Swaps in a minibinder against a HEAT repeat protein

The target is a HEAT repeat domain-containing protein from Pseudomonadota.

Target sequence: MNTEEALDFLSQNQPMPSDALLSQDKIDRYDEVRRYFIDNPDARAISLFLRSYGEGDGWGVYQLVEDFFYQCDPDDVKKEIKIILEDKNTPDSVRYWVTQISAAFSDEMFRAGLEISLGSENPDIKEAAEMTISILDE

Starting binder: MSERDRFERLRRLQMELNLKKILRRVREEMGLNEIDDVREYFEDQIERFKRSREDGERHRAYRLEILEFNLEGSMEIMEEELRQ

The predicted pose of the binder on its target:
């Protein structure tokens, strides 16, 4: 696998299918792309991964994506997180994961976007926002 | 609290948050309401992973750990509900 193939895969999955439609081959390929970028960090993948989260948990894989973000410049990651959280049109699946992941990069710059997540009618997003805000306020 | 302790605490909180979401989805959206049906769903996820041809190392152990956490945590939540 090379960088262009990995970027192309992510670009075609914005977001990934829901877990109900997700094949084993597709989630294994997604995890292969994740491992590739952990070994070959590339800032272009930040937004693509953040926006890739489909409905569900990716059969356990979506939790592992933040290992890639830890290899990136935190300012690049934070910038994209802020953009996504402040966009009221962000799909629920993306909002849930980005809300929870922002706790790993805890920063006051997320507060406006986290208030949008906290106001969500989706209980999963609201709970993620509550956790993240609790960490920010510590 | 050390940086490592902070990281481990966050990881645990995230895993618990994700478990609650997944269990809600399985029960409410997929209609798997009985404890045995939920157990079968999570056990099937683990079996599919074990049959994967992905060359495993450390990252395979992490994927399996998450799947096992989801199974065990979901059973604990549902068993506690039955006791109440």
């Amino acid at each position: 696998m090379n960088t262009e193939e990995a970027l192309d895969f992510l670009s075609q999955n914005q977001p990934m299918p829901s877990d109900a439609l997700l094949s084993q081959d597709k989630i294994d390929r997604y995890d292969e792309v994740r491992r590739y970028f952990i070994d070959n960090p590339d800032a272009r993948a930040i937004s693509l991964f953040l926006r890739s989260y489909g409905e569900g948990d990716g059969w356990g894989v979506y939790q592992l994506v933040e290992d890639f973000f830890y290899q990136c410049d935190p300012d690049d990651v934070k910038k994209e997180i802020k953009i996504i959280l402040e966009d009221k049109n962000t799909p629920d699946s993306v909002r849930y994961w980005v809300t929870q992941i922002s706790a790993a990069f805890s920063d006051e710059m997320f507060r406006a976007g986290l208030e949008i997540s906290l106001g969500s009618e989706n209980p999963d997003i609201k709970e993620a926002a509550e956790m993240t805000i609790s960490i920010l306020d510590e | 609290m050390s940086e490592r302790d902070r990281f481990e605490r966050l990881r645990r909180l995230q895993m618990e948050l994700n478990l609650k979401k997944i269990l809600r989805r399985v029960r409410e959206e997929m209609g798997l309401n009985e404890i045995d049906d939920v157990r079968e769903y999570f056990e099937d996820q683990i079996e599919r992973f074990k049959r994967s041809r992905e060359d495993g190392e450390r990252h395979r152990a992490y994927r399996l750990e998450i799947l096992e956490f989801n199974l065990e945590g979901s059973m604990e939540i549902m068993e506690e509900e039955l006791r109440q």

Nothing here is measured: every structure and every outcome is a computer prediction.

Problem: Binder Q14, in helix 1, hydrogen bonds to target E66 and rests against Q100. What does Q14->R do?

Solution: Predicted binding is about the same, so the start remains the running best. Arginine forms a salt bridge with target E66 and hydrogen bonds to Q100, but binder R63 loses its bridge to target D31, which may offset the gain.

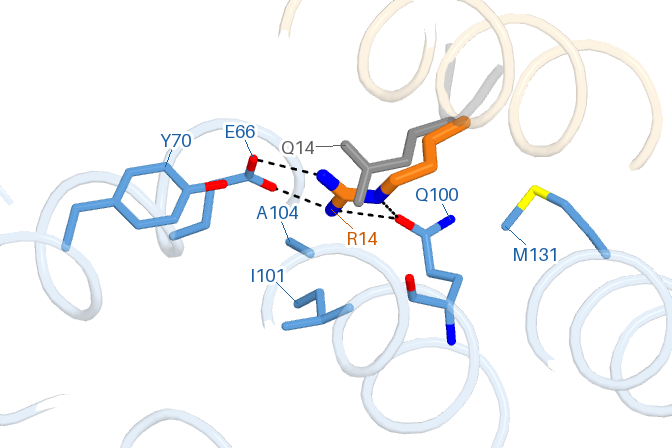
Q14->R, with the old side chain gray, the new one orange, and target residues including E66 and Q100 blue. Only one of the repeated predictions is pictured each time, with dashes for its possible hydrogen bonds; the discussion ignores those that don't recur across predictions.

Problem: Binder K20 forms a salt bridge with target E127. How does K20->R fare?

Solution: The swap is predicted to be harmless, but is not kept. Arginine makes the same bridge, so either positive side chain seems to serve.

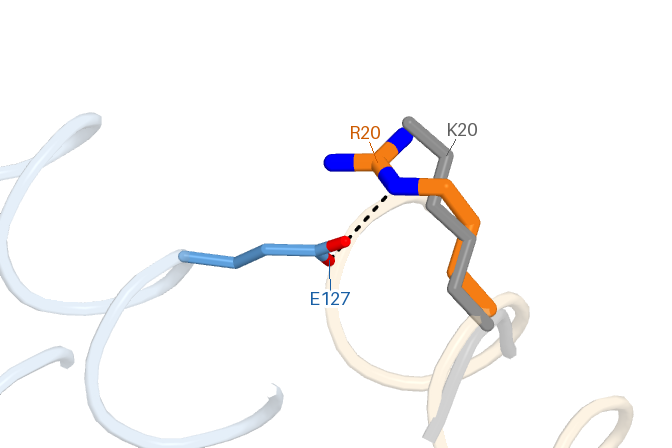
K20->R beside target E127.

Problem: Binder R25 only grazes target D19, A20, E55 and G56. What follows from R25->K?

Solution: Predicted binding hardly moves, and R25 stays. Lysine pairs with target E55, but an ion pair at a loop may gain little over contact with water.

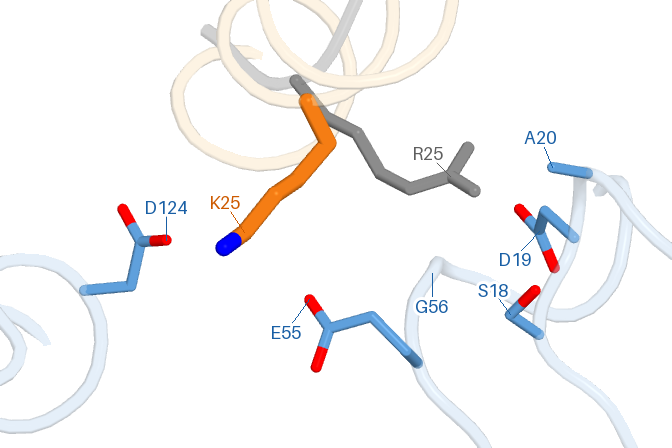
R25->K near target D19, A20, E55 and G56.

Problem: Binder K21 bridges to target E55, hydrogen bonds to the G56 backbone and lies against Y96 and D124. What happens when K21->E reverses its charge?

Solution: The candidate is predicted to bind much like the running best and is set aside. Glutamate still touches target Y96 and D124, but faces the negative charges of E55 and D124. Binder R25 takes over the bridge to target E55, perhaps compensating.

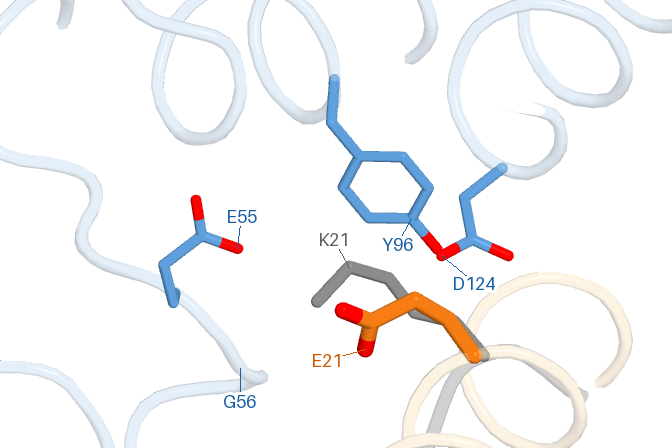
K21->E among target E55, G56, Y96 and D124.

Problem: Binder L17 nestles among target Y96, Q100, E127, A128 and M131. Does L17->I matter?

Solution: It is predicted to be harmless, with no gain to carry forward. Isoleucine loses the packing against target Y96 but keeps the backbone hydrogen bond to it and the other contacts, so a similar hydrophobic shape apparently suffices.

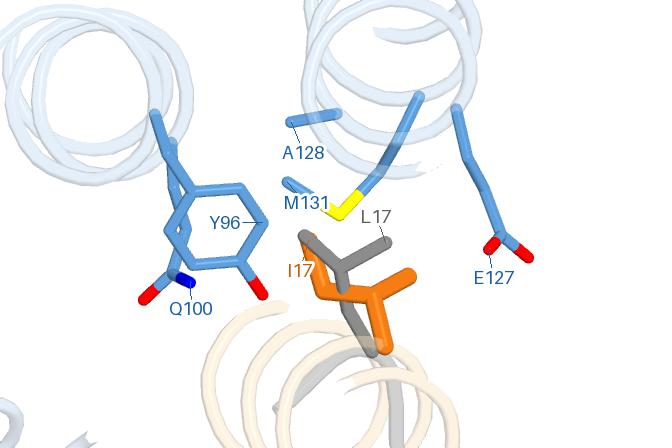
L17->I among target Y96, Q100, E127, A128 and M131.

Problem: Binder I66, in helix 3, leans on target Q63 and L64. What comes of the polar swap I66->N?

Solution: Predicted binding stays level, and isoleucine remains. The binder shifts on the target and asparagine hydrogen bonds to target D57, possibly making up for the lost packing.

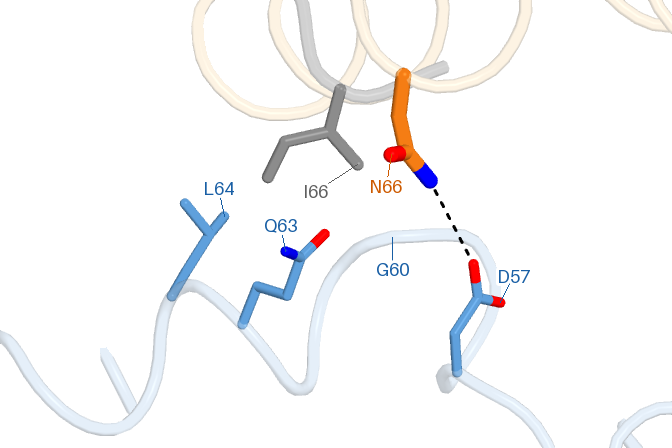
I66->N with target D57, G60, Q63 and L64.

Problem: Binder R9, early in helix 1, pairs with target E138. How does the uncharged R9->N compare?

Solution: There is no real change in predicted binding, and the swap is dropped. Asparagine makes no lasting target contact, suggesting that this salt bridge contributes little.

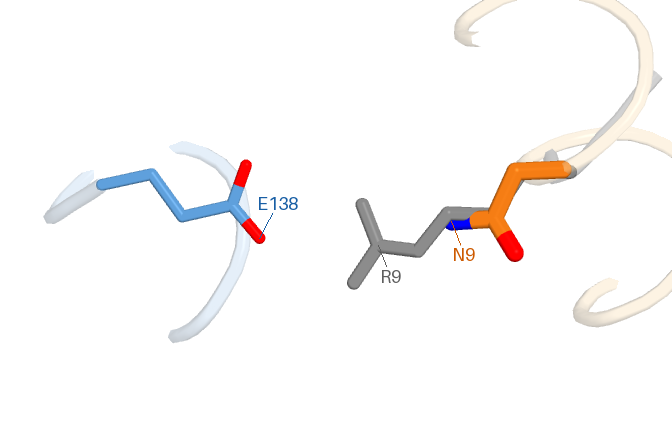
R9->N beside target E138.

Problem: Binder H59, in helix 3, rests against target R35. What does H59->D do?

Solution: Predicted binding is stronger, and this candidate becomes the running best. Aspartate forms a salt bridge with target R34, although it also lies near the acidic D67. A negative charge probably suits the target's neighbouring arginines better than histidine does.

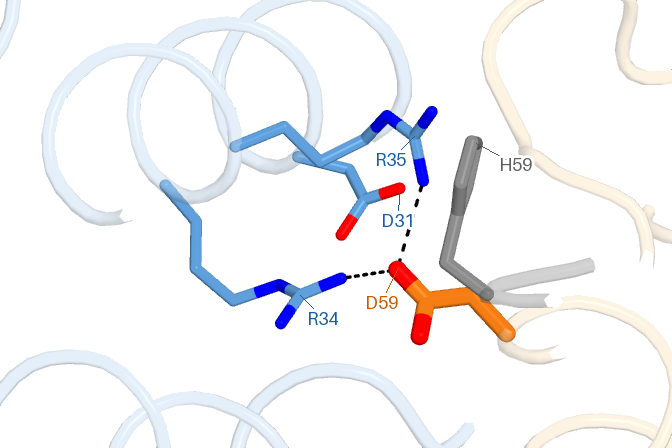
H59->D near target D31, R34 and R35.

Problem: Binder F7 lies against target Y70. With D59 in place, what is the effect of F7->R?

Solution: The swap is predicted to be neutral and is left behind. Arginine also lies against target Y70, its long side chain plausibly standing in for the ring.

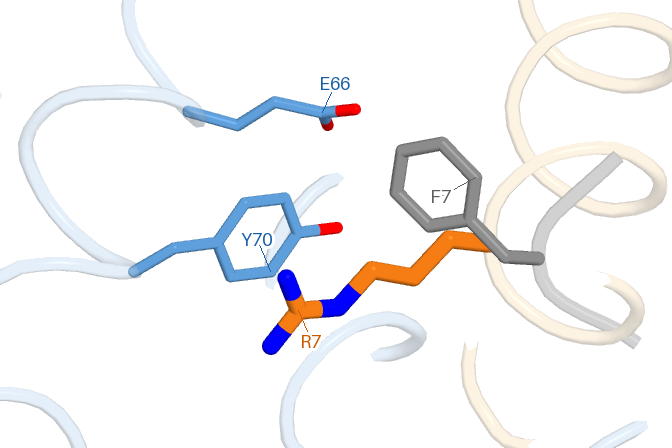
F7->R with target E66 and Y70.

Problem: In the running best, binder L13 brushes target M131 and I135, while binder Y41, in helix 2, has no regular target partner. How does L13->I/Y41->V fare?

Solution: The pair is predicted to diminish binding and is discarded. Isoleucine settles against target M131 and valine finds no partner. Binder Q14 loses its hydrogen bond to target E66, and binder Q45 leaves target W59. Both new residues are beta-branched and may unsettle their helices, but neither can be blamed alone.

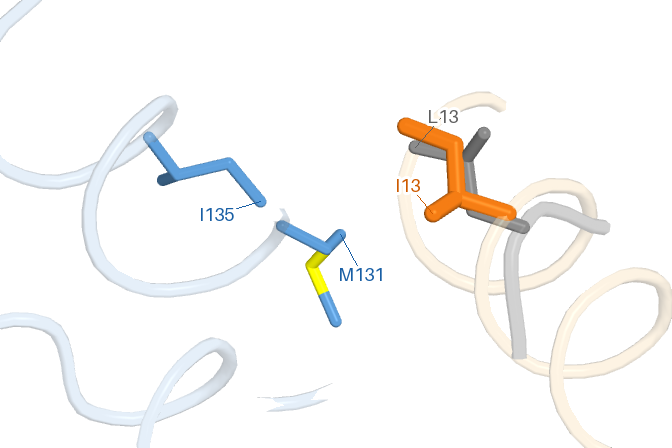
L13->I near target M131 and I135.

Problem: Binder R48, in helix 2, touches target W59 and makes a backbone hydrogen bond to Q24. What follows from R48->N?

Solution: Predicted binding is essentially unchanged, so R48 stays. Asparagine only skims target Q24, which suggests the old contacts are dispensable.

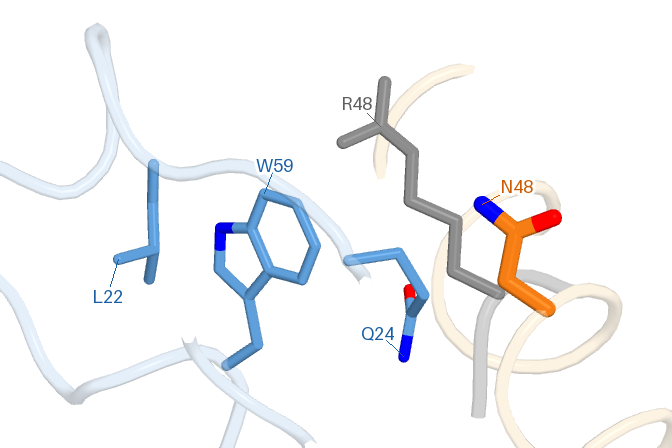
R48->N with target L22, Q24 and W59.

Problem: Binder M15 just reaches target Q63. Does M15->N make a difference?

Solution: It is predicted to be harmless, though it is not adopted. Asparagine hydrogen bonds to target Q63 as binder N18 stops doing so, probably an even trade.

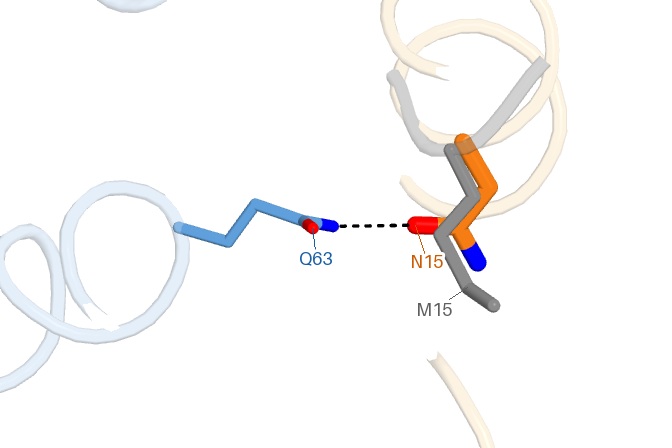
M15->N beside target Q63.

Problem: Binder R9 still pairs with target E138. What about R9->H?

Solution: Predicted binding holds steady, and the running best stands. Histidine, like asparagine, gives up the contact, again implying that the bridge matters little.

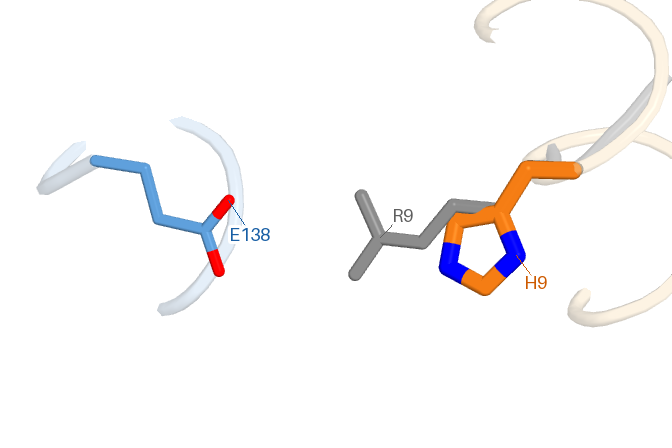
R9->H beside target E138.

Problem: Binder D55 sits in the loop before helix 3, with no consistent target contact. What does D55->G do?

Solution: It is predicted to boost binding and joins D59 in the running best. Glycine only brushes target R35, so its own contacts do not explain the gain. Elsewhere, binder R11 gains a backbone hydrogen bond to target Q63. A more flexible loop may let the helices seat better.

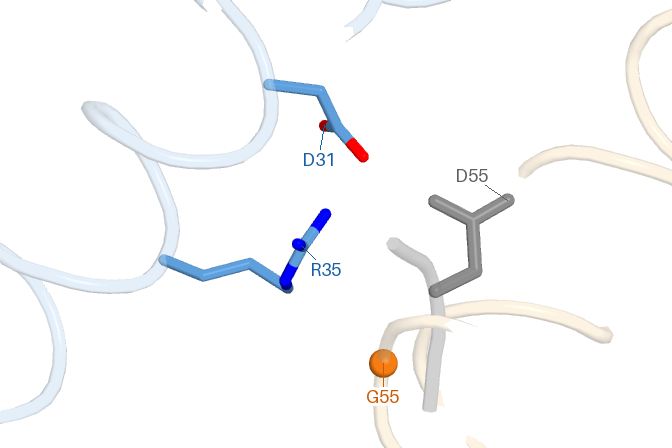
D55->G near target D31 and R35.

Problem: Binder L67, in helix 3, lightly touches target W59 and G60. How does the larger L67->F compare?

Solution: Predicted binding is no stronger or weaker, and leucine stays. Phenylalanine lies against target W59, but binder K20 loses its bridge to target E127, so the changes may cancel.

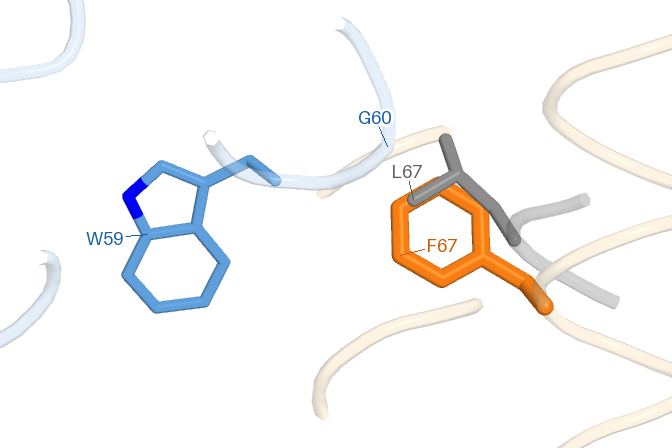
L67->F with target W59 and G60.

Problem: Binder Q14 hydrogen bonds to target E66. What happens with the nonpolar Q14->M?

Solution: The swap is predicted to be harmless and goes no further. Methionine rests on target Q63 and Q100, while binder Y62 picks up a hydrogen bond to target E66. As with arginine, a long, flexible side chain seems acceptable here.

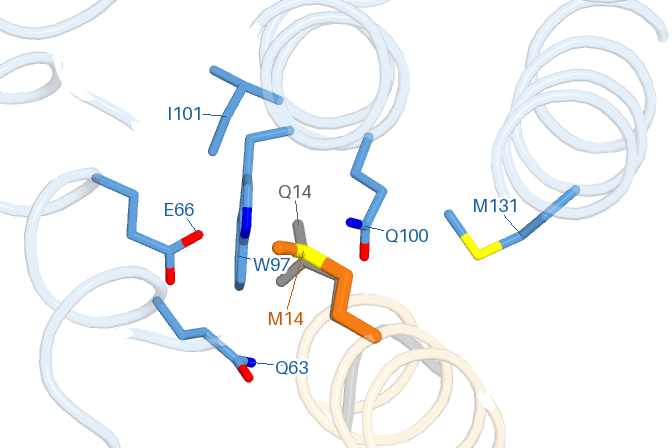
Q14->M among target Q63, E66 and Q100.

Problem: Binder F7 still lies against target Y70. What comes of F7->E?

Solution: Little changes in predicted binding, and F7 remains. Glutamate has no lasting target contact, so the packing that phenylalanine and arginine share appears optional.

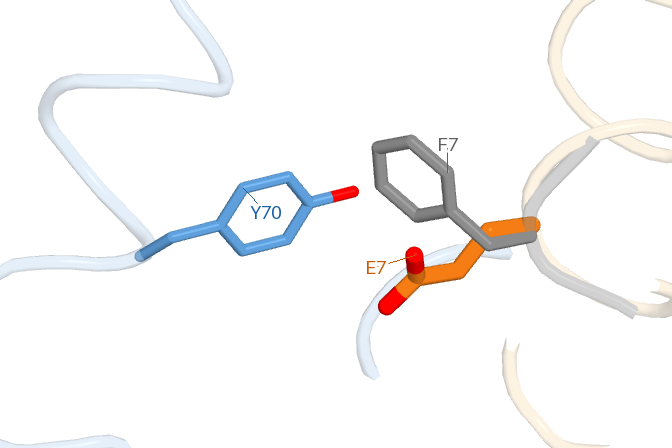
F7->E beside target Y70.

Problem: Binder K21 and R25 both form salt bridges with target E55, and the lysine also touches target Y96 and D124. What does K21->A/R25->L do?

Solution: Together the swaps are predicted to be helpful, and both are kept. The bridges go, but alanine still touches target Y96 and D124, and leucine lies against target D19 and E55. Binder L17 regains its backbone hydrogen bond to target Y96. Compact nonpolar side chains may fit more closely than long charged ones, though neither swap is tested alone.

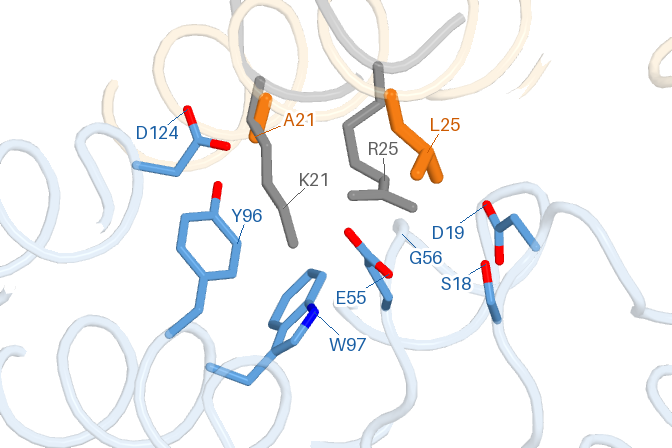
K21->A/R25->L among target D19, E55, Y96 and D124.

The best design overall carries K21->A/R25->L/D55->G/H59->D, and its predicted binding is far stronger than that of the start, with a confidently modelled interface.

Final binder: MSERDRFERLRRLQMELNLKAILRLVREEMGLNEIDDVREYFEDQIERFKRSREGGERDRAYRLEILEFNLEGSMEIMEEELRQ

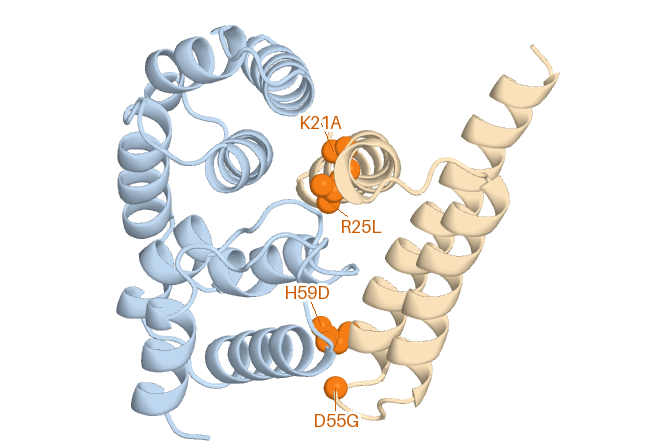
The final complex, with the target pale blue, the binder pale orange, and side chains that differ from the start as orange spheres.

The predictions favor a binder that lays helix 1 across target Y96, W97 and Q100. At its centre, binder position 17 takes a hydrophobic leucine or isoleucine, while binder N18, never varied, hydrogen bonds to target Q63, Y96 and Q100. Further along, binder A21 and L25 together are preferred to a pair of positive side chains, despite the acidic target surface. In helix 3, the predictions favor aspartate at binder 59, facing target R34, with glycine at binder 55 in the preceding loop.

Binder positions 7, 9 and 14 tolerate varied chemistry, and an extra salt bridge or hydrogen bond is no assurance of stronger predicted binding. The combination to avoid is beta-branched isoleucine at binder 13 with valine at binder 41, which is predicted to be harmful.